# Side-chain edits in a minibinder against a DUF3828 protein

The target is a DUF3828 domain-containing protein from *Schinkia azotoformans*, possibly a single domain of it. Its site spans helices, strands and loops, mixing aromatic and aliphatic side chains with polar groups. All structures and binding changes described here are computed, and none has been checked by experiment.

Target sequence: MSPEKVVTEYFENLIQTKQPDWSYFAKGPNFIMKKLYTAGAKYFEKFIGAQLLTENENKAVVLYAITNTKGEIHRFACTLKKVDGEWKIKTFDNYDIG

Starting minibinder, 92 residues: MTKKERDKAIEELFKLLVMGINIGASKKDLKNVAKVLLRMAENGKEKFKEKLKKILSKFKKKNEFSEILIEVAKELGKKDLLKIIKEVKKES

Backbone model:
């Protein structure tokens, strides 16, 4: 499954269920971080799309766009790594991506 | 928790707070993230100061970011962290 499809599935499920699916993560967040990610789920209203920015053997960066609950479009980055041949989410980078 | 694990947690919490501000999260939810960040930073002040400098030099909404941290640092009584936040804000 491609890195952009992993990100797409993660967010579409998050928006529908309001629950992060931790199986998409390379390393499951600790209990506190899980609580904070879960509390944040309600701010995502629509997933617009994902675009692969870079990819090498073990790392991918995916740009994605969402609409918040106020209808505003926001663009972020997601860094993925390969775990046992599968792309998994490593971190979300929300700093100033063009 | 190792120093490496704490520093990484501080970094991830900064990222989450920035994301929360950008997507328009409620003040309550932003303050909850800030509380976790400041509690984690109590034993990682070097990393906290480093990341705060980077954010306040680049983030368009840096005033909102710093005000949330100041408010929560006061509420938690974290005087050393409050001093660091005010110092970095002056420099930015």
């Amino acid at each position: 499954m491609s890195p952009e499809k992993v990100v797409t599935e993660y967010f579409e499920n998050l928006i529908q269920t309001k629950q992060p699916d931790w199986s998409y993560f390379a390393k499951g967040p600790n209990f506190i971080m899980k609580k904070l990610y879960t509390a944040g789920a309600k701010y995502f209203e629509k997933f617009i799309g994902a675009q692969l920015l870079t990819e090498n053997e073990n790392k991918a960066v995916v740009l994605y766009a969402i609409t918040n609950t106020k209808g505003e479009i926001h663009r972020f980055a997601c860094t993925l790594k390969k775990v046992d041949g599968e792309w998994k989410i490593k971190t979300f980078d929300n700093y100033d991506i063009g | 928790m190792t120093k490496k694990e704490r520093d990484k947690a501080i970094e991830e919490l900064f990222k989450l707070l920035v994301m929360g501000i950008n997507i328009g999260a409620s003040k309550k939810d932003l303050k909850n993230v800030a509380k976790v960040l400041l509690r984690m930073a109590e034993n990682g002040k070097e990393k906290f100061k480093e990341k705060l400098k980077k954010i306040l030099s680049k983030f368009k909404k840096k005033n909102e970011f710093s005000e949330i941290l100041i408010e929560v640092a006061k509420e938690l009584g974290k005087k050393d962290l409050l001093k660091i936040i005010k110092e970095v804000k002056k420099e930015s």

The binder's first helix sets Leu13 against target Met33, Leu16 against target Leu36 and Tyr37, and Ile23 among target Tyr43, Phe44, His74 and Phe76. The following loop and second helix also engage target Tyr43. Each candidate carries edits to the binder and is compared with its parent, the best design so far, called the reference.

## p.Leu13Glu, p.Leu16Val and p.Gly24Ala

These edits together are strongly disfavored by the calculation, which yields no reliable complex. A charge beside target Met33 and a shorter side chain at target Leu36 and Tyr37 could both spoil hydrophobic packing, although losing the loop glycine may also matter.

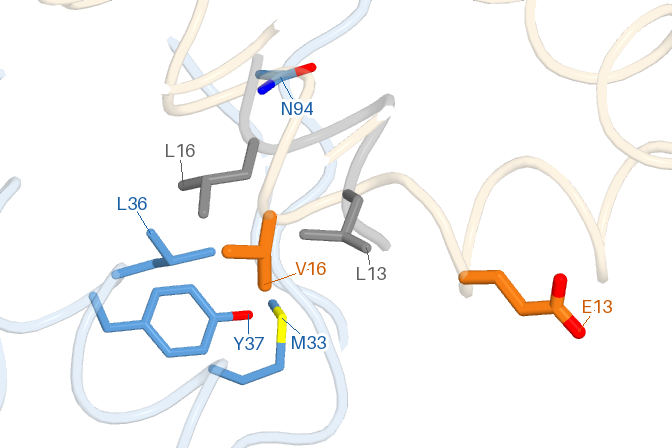
p.Leu16Val and p.Leu13Glu overlaid on the reference pose, with old side chains in gray, new ones in orange and target Met33, Leu36 and Tyr37 in blue. Here and below, any dashes link polar atoms that lie close in one sampled model; the text goes by what most predictions agree on, which may be fewer bonds.

## p.Leu13Phe and p.Asp29Glu

This pair is predicted to bind much more weakly, and its placement is uncertain. In the reference, binder Asp29 forms a salt bridge with target Lys42 and a hydrogen bond to target Tyr43. Glutamate keeps the charge but may overreach, while phenylalanine may crowd target Met33.

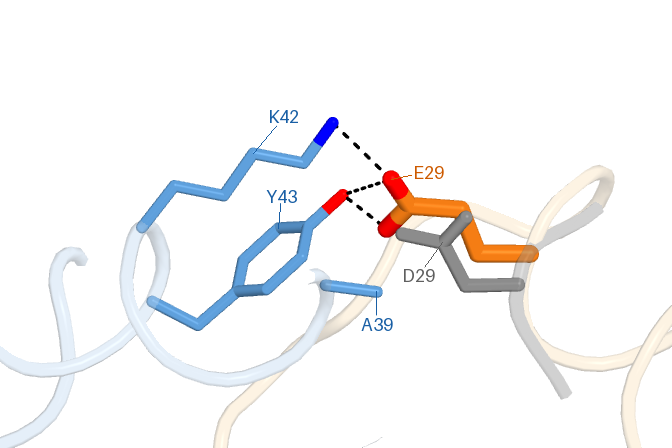
p.Asp29Glu beside target Ala39, Lys42 and Tyr43.

## p.Ile23Asp

The predicted effect of p.Ile23Asp is strongly negative. Binder Ile23 sits within the target's aromatic cluster, whereas the aspartate candidate cannot be placed with confidence. Burying a carboxylate among those rings probably costs too much hydration.

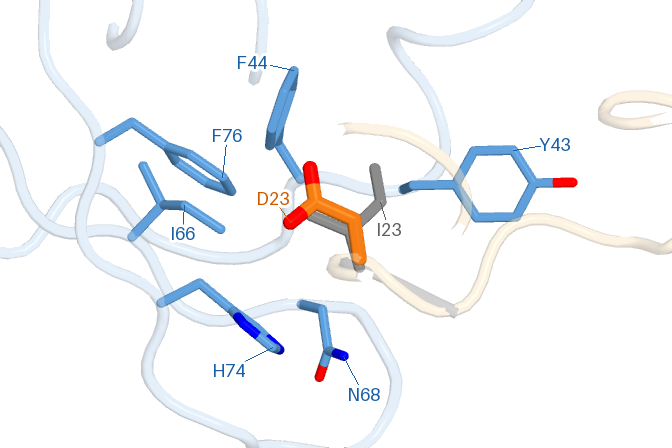
p.Ile23Asp overlaid on the reference pose among target Tyr43, Phe44, His74 and Phe76.

## p.Lys28Glu, p.Lys62Arg and p.Glu64Ile

This combination is expected to hurt greatly and gives no dependable binding mode. None of the original residues, on the binder's second and fourth helices, touches the target consistently, so contacts do not explain the result.

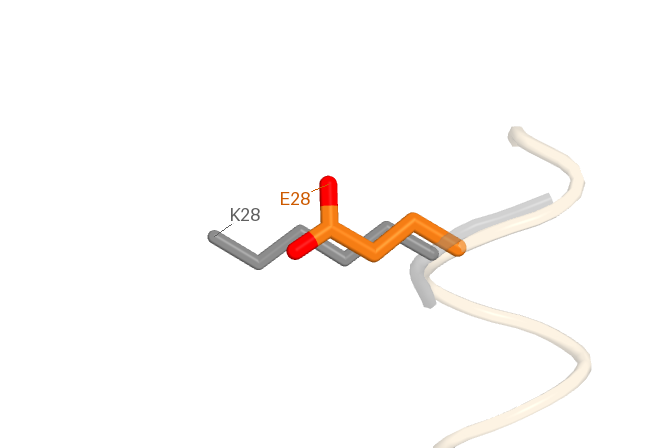
p.Lys28Glu overlaid on the reference pose, with no target residue near enough to draw.

## p.Asn22Leu, p.Ile23Phe and p.Phe59Met

The calculation disfavors this candidate. Binder Leu22 keeps the backbone hydrogen bond to target His74, Phe23 extends its packing to target Ile66, Thr67 and Asn68, and Met59 grazes target Ile97. A broader interface thus need not improve a prediction, and no single edit can be blamed here.

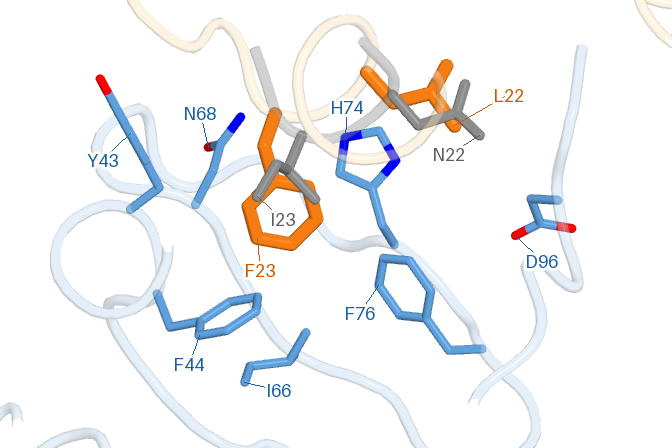
p.Ile23Phe and p.Asn22Leu with target Tyr43, Ile66, Asn68, His74 and Phe76.

## p.Val33Met

With p.Val33Met, the design is predicted to bind more weakly. Both side chains only brush target Leu36, while binder Ile23 loses its packing against target His74. The longer methionine may disturb how the binder's helices sit together.

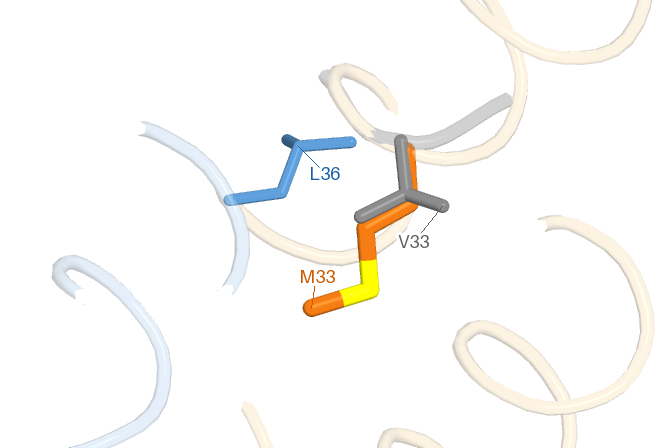
p.Val33Met near target Leu36.

## p.Leu13Asn and p.Leu16Phe

These two edits have a large negative predicted effect. Binder Phe16 retains target Leu36 and Tyr37 and adds Met33, but binder Asn13 scarcely reaches the methionine that leucine covered. Losing that nonpolar contact is a plausible cause, though the added bulk at position 16 may contribute.

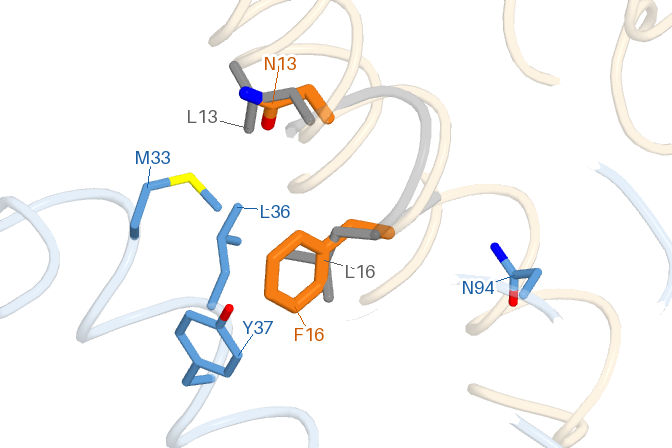
p.Leu16Phe and p.Leu13Asn facing target Met33, Leu36 and Tyr37.

## p.Asn22Gly, p.Gly24Pro and p.Ala25Gln

Much weaker binding is predicted for this candidate, with no well-defined complex. In the reference, binder Asn22 makes a backbone hydrogen bond to target His74 and binder Ala25 rests on target Tyr43. A flexible glycine in the helix and a rigid proline in the loop may distort the turn between them.

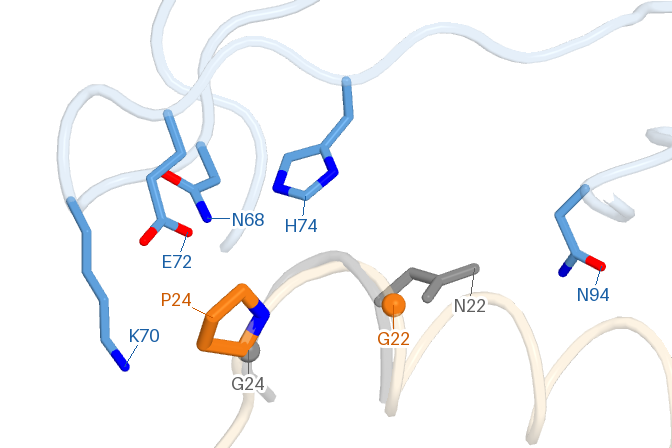
p.Asn22Gly and p.Gly24Pro overlaid on the reference pose near target Asn68, Lys70 and His74.

## p.Leu16Ser, p.Met19Ile and p.Val33Ala

This set is heavily disfavored by the calculation. Binder Ser16 gives up packing on target Leu36 and Tyr37, Ile19 keeps target Phe76 but trades Asn94 for Phe92, and binder Ala33 remains marginal. Binder Lys15 and Ile23 also lose contacts. The small, polar serine is a likely contributor, but is not tested alone.

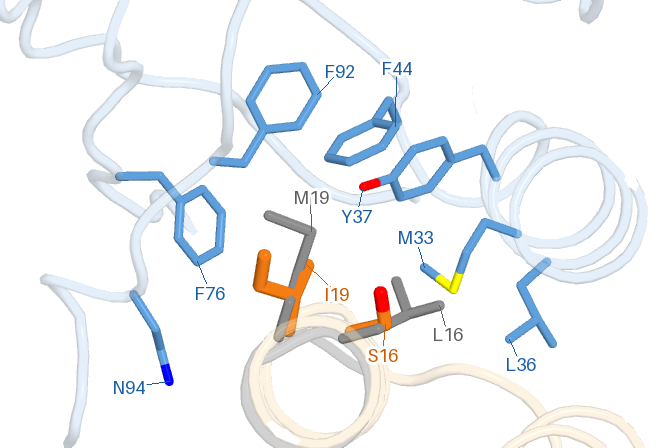
p.Met19Ile and p.Leu16Ser with target Leu36, Tyr37, Phe76 and Phe92.

## p.Leu13Met

Although conservative, p.Leu13Met is expected to hurt severely. Leucine lies against target Met33, and its replacement leaves no trustworthy pose. Since methionine is also nonpolar, leucine's branched shape may matter as well as its hydrophobicity.

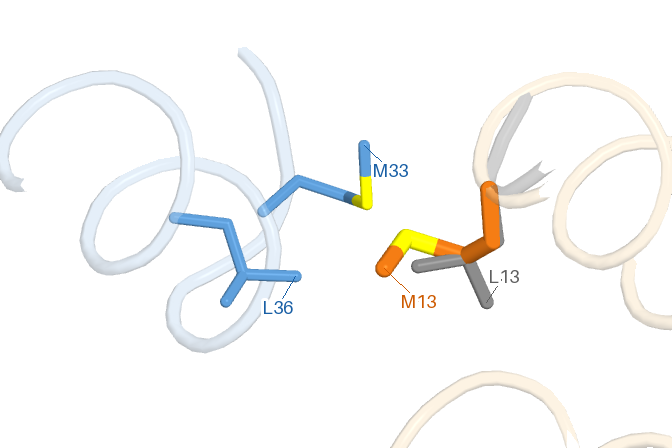
p.Leu13Met overlaid on the reference pose beside target Met33 and Leu36.

## p.Ala25Val, p.Val36Met and p.Lys58Val

The predicted effect is sharply negative, and the bound geometry is unresolved. In the reference, binder Ala25 meets target Tyr43, Val36 meets target Ile32 and Leu36, and binder Lys58 has no stable partner. Extra bulk at either packing position could interfere with the fit.

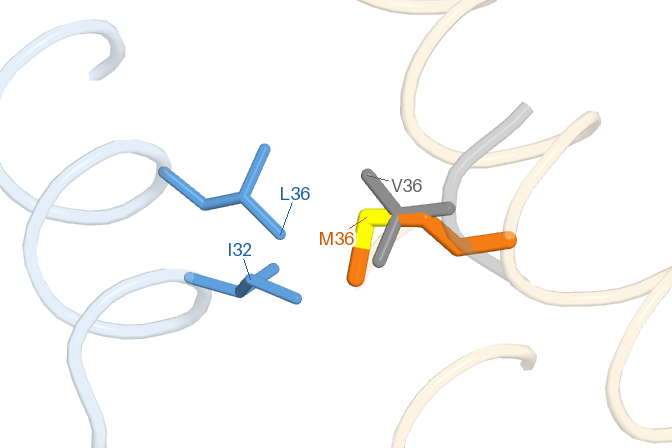
p.Val36Met beside target Ile32 and Leu36.

## p.Lys15Gln

The p.Lys15Gln candidate is predicted to bind far more weakly. Glutamine lies against target Asp93, but the backbone hydrogen bond to target Asn94 disappears. Binder Glu12 also loses its hydrogen bond to target Thr91, and binder Ile23 its packing on target His74, suggesting that the first helix seats less well.

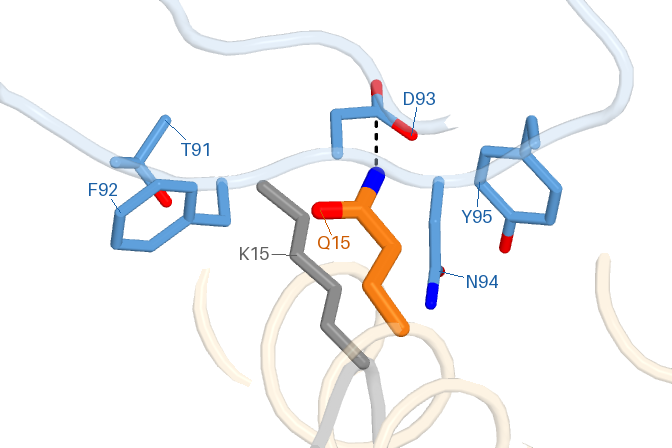
p.Lys15Gln near target Thr91, Asp93 and Asn94.

## p.Asn22Ile

The calculation favors p.Asn22Ile, and this candidate becomes the reference. Isoleucine preserves the backbone hydrogen bond to target His74 and adds packing against target His74 and Phe76, while binder Val33 settles onto target Leu36. A branched hydrocarbon probably complements these rings better than a polar amide does.

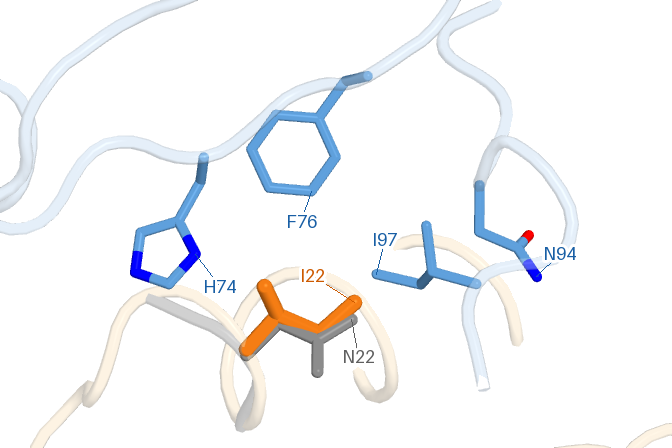
p.Asn22Ile beside target His74 and Phe76.

## p.Lys15Ile, p.Ala25Gln and p.Ser26Tyr

Together these edits are expected to help, and all three pass into the reference. Binder Lys15, which in the preceding model forms a salt bridge with target Asp93, gives way to an isoleucine packed against that residue. Binder Gln25 stays on target Tyr43, where binder Tyr26 exchanges serine's side-chain hydrogen bond for packing and keeps the backbone bond.

Contacts with target Phe92 and Ile66 appear elsewhere, while others with target Thr91, Phe76 and Leu36 are lost. The gain belongs to the combination.

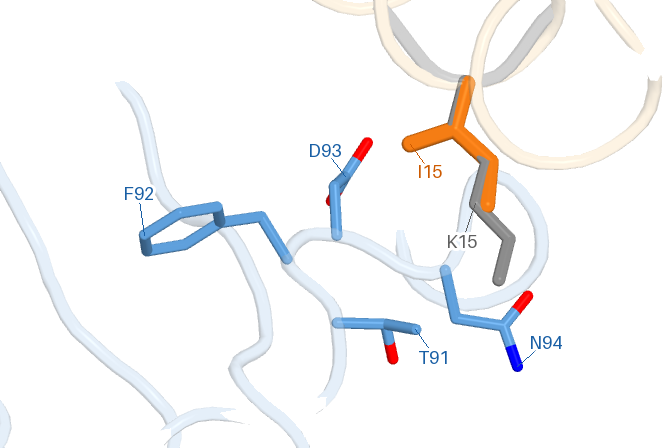
p.Lys15Ile near target Phe92, Asp93 and Asn94.

## p.Gln25Ala and p.Phe59Met

This pair has a negative predicted effect. Binder Ala25 contacts target Tyr43 just as glutamine does, neither residue at binder position 59 engages the target steadily, and binder Ile15 gains target Phe92. These contacts leave the decline unexplained.

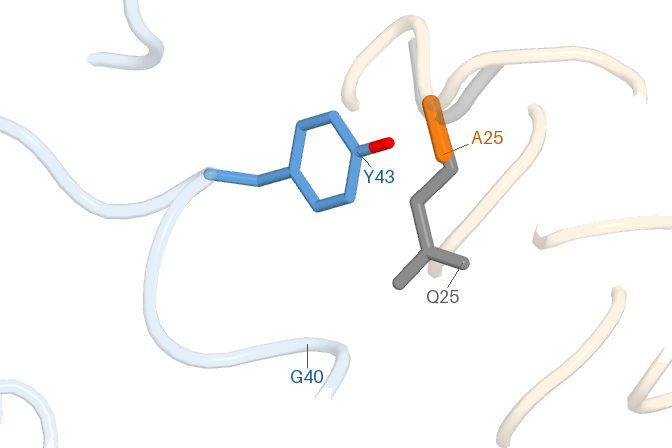
p.Gln25Ala beside target Gly40 and Tyr43.

## p.Val18Pro, p.Lys51Pro and p.Ile55Leu

The calculation strongly disfavors these edits and finds no convincing pose. None of the three positions holds a steady target contact in the current reference. Proline lacks the amide hydrogen that helices need, so damage to the binder's first and third helices is a reasonable inference.

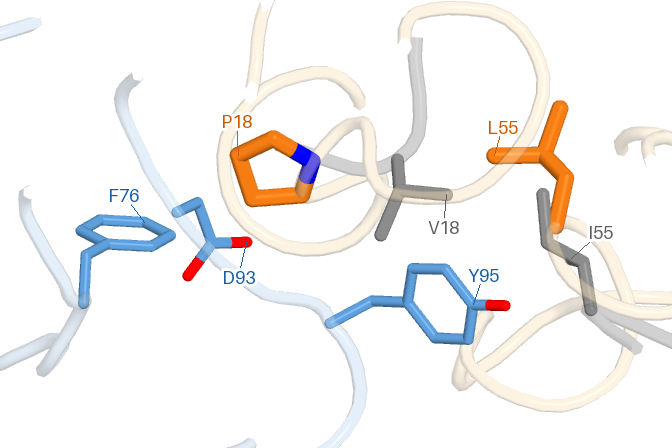
p.Val18Pro and p.Ile55Leu overlaid on the reference pose, with target Phe76, Asp93 and Tyr95.

## p.Ile15Lys and p.Val36Ala

Predicted binding is essentially unchanged, and the reference is retained. Binder Lys15 recovers the salt bridge with target Asp93 and the backbone bond to target Asn94, and binder Glu12 regains target Thr91. However, binder Ala36 only skims target Ile32 and Leu36, and binder Met19 loses target Phe92. Polar gains may offset packing losses.

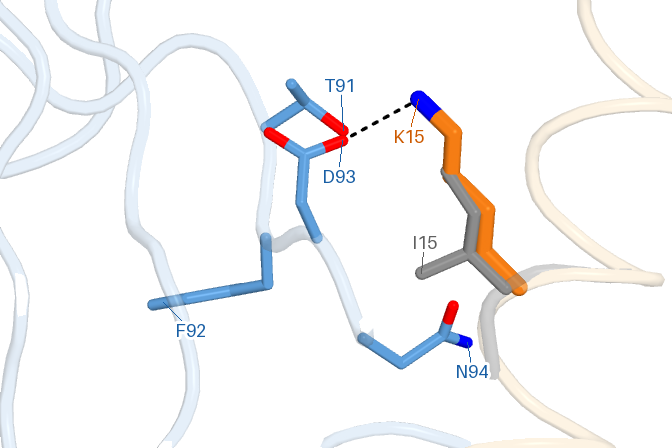
p.Ile15Lys near target Thr91, Asp93 and Asn94.

## p.Phe59Met

On its own, p.Phe59Met is expected to hurt greatly. Neither side chain contacts the target consistently, yet the binder shifts and its Met19 leaves target Phe92. Phenylalanine may support the binder's own structure, which would fit both earlier disfavored candidates containing this edit.

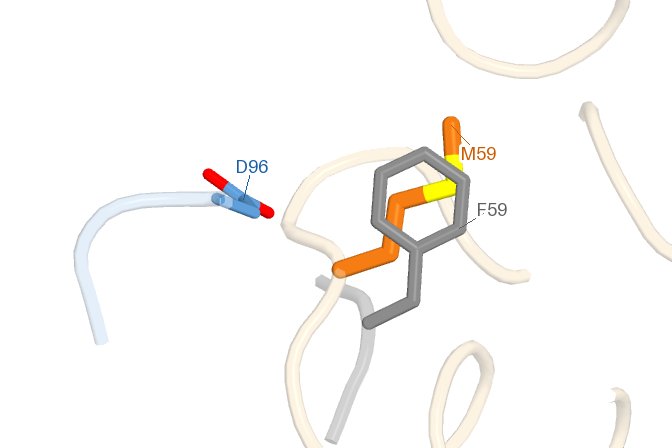
p.Phe59Met with target Asp96.

## p.Gly20Phe and p.Gln25Ala

This candidate is predicted to bind more tightly and becomes the reference. Binder Phe20 covers target Gly40, whose lack of a side chain presumably leaves room for a ring, whereas binder Gly20 had no steady contact. Binder Ala25 remains against target Tyr43.

Elsewhere, binder Ile15 gains a backbone bond to target Asn94, Val33 returns to target Leu36, and Ile23 moves its packing from target Ile66 and Asn68 to Phe76. The new ring is an attractive explanation, but neither edit is tested alone.

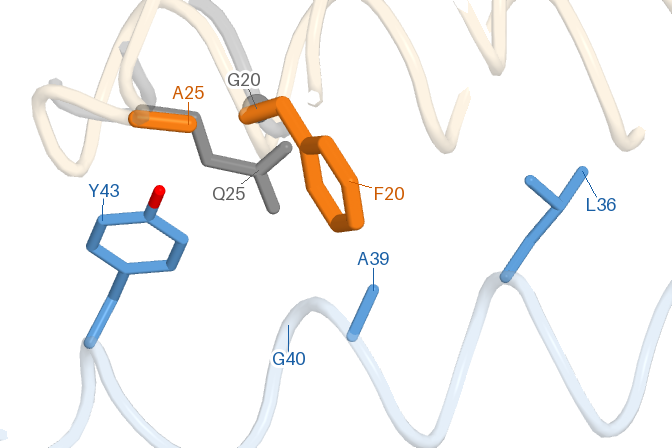
p.Gln25Ala and p.Gly20Phe with target Leu36, Ala39, Gly40 and Tyr43.

## The design with p.Lys15Ile, p.Gly20Phe, p.Asn22Ile and p.Ser26Tyr

The last reference is the best overall, with a confidently modelled interface and much tighter predicted binding than the start. It carries four net edits, since position 25 has returned to alanine.

Final sequence: MTKKERDKAIEELFILLVMFIIIGAYKKDLKNVAKVLLRMAENGKEKFKEKLKKILSKFKKKNEFSEILIEVAKELGKKDLLKIIKEVKKES

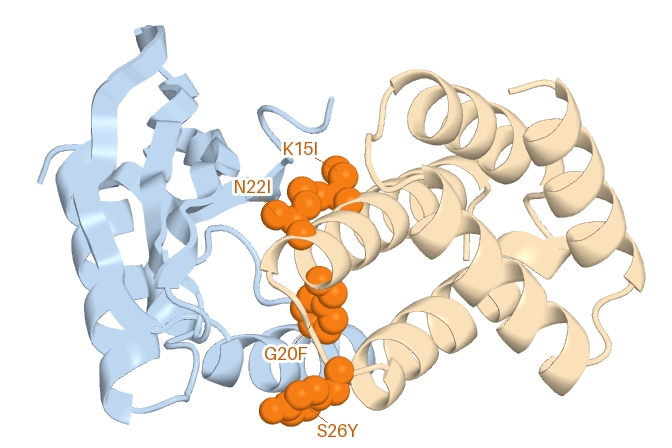
The final complex, with the target in pale blue, the binder in pale orange and side chains that differ from the start as orange spheres.

## What the target wants from a binder

The predictions favor a largely hydrophobic helix spanning the target's helices and strands. Leucines at binder positions 13 and 16 cover target Met33, Leu36 and Tyr37, and even methionine is disfavored at 13. Isoleucines at binder positions 22 and 23 suit the cluster of target Tyr43, His74 and Phe76, with Ile22 the only gain traced to a single edit.

Binder Phe20 over target Gly40 and Tyr26 against target Tyr43 are favored within combinations. Binder position 15, facing target Asp93, accommodates isoleucine or lysine, whereas glutamine is disfavored. The best model also keeps binder Met19 on target Phe76, Asp29 paired with target Lys42 and Tyr43, and valines at binder positions 33 and 36 against target Leu36.

The calculations argue against aspartate in the aromatic cluster, methionine at binder position 33, and combinations that put polar residues on the hydrophobic patch or prolines in helices. They also favor keeping binder Phe59, which packs against target Ile97 in the final model but appears to matter even where it has no steady target contact.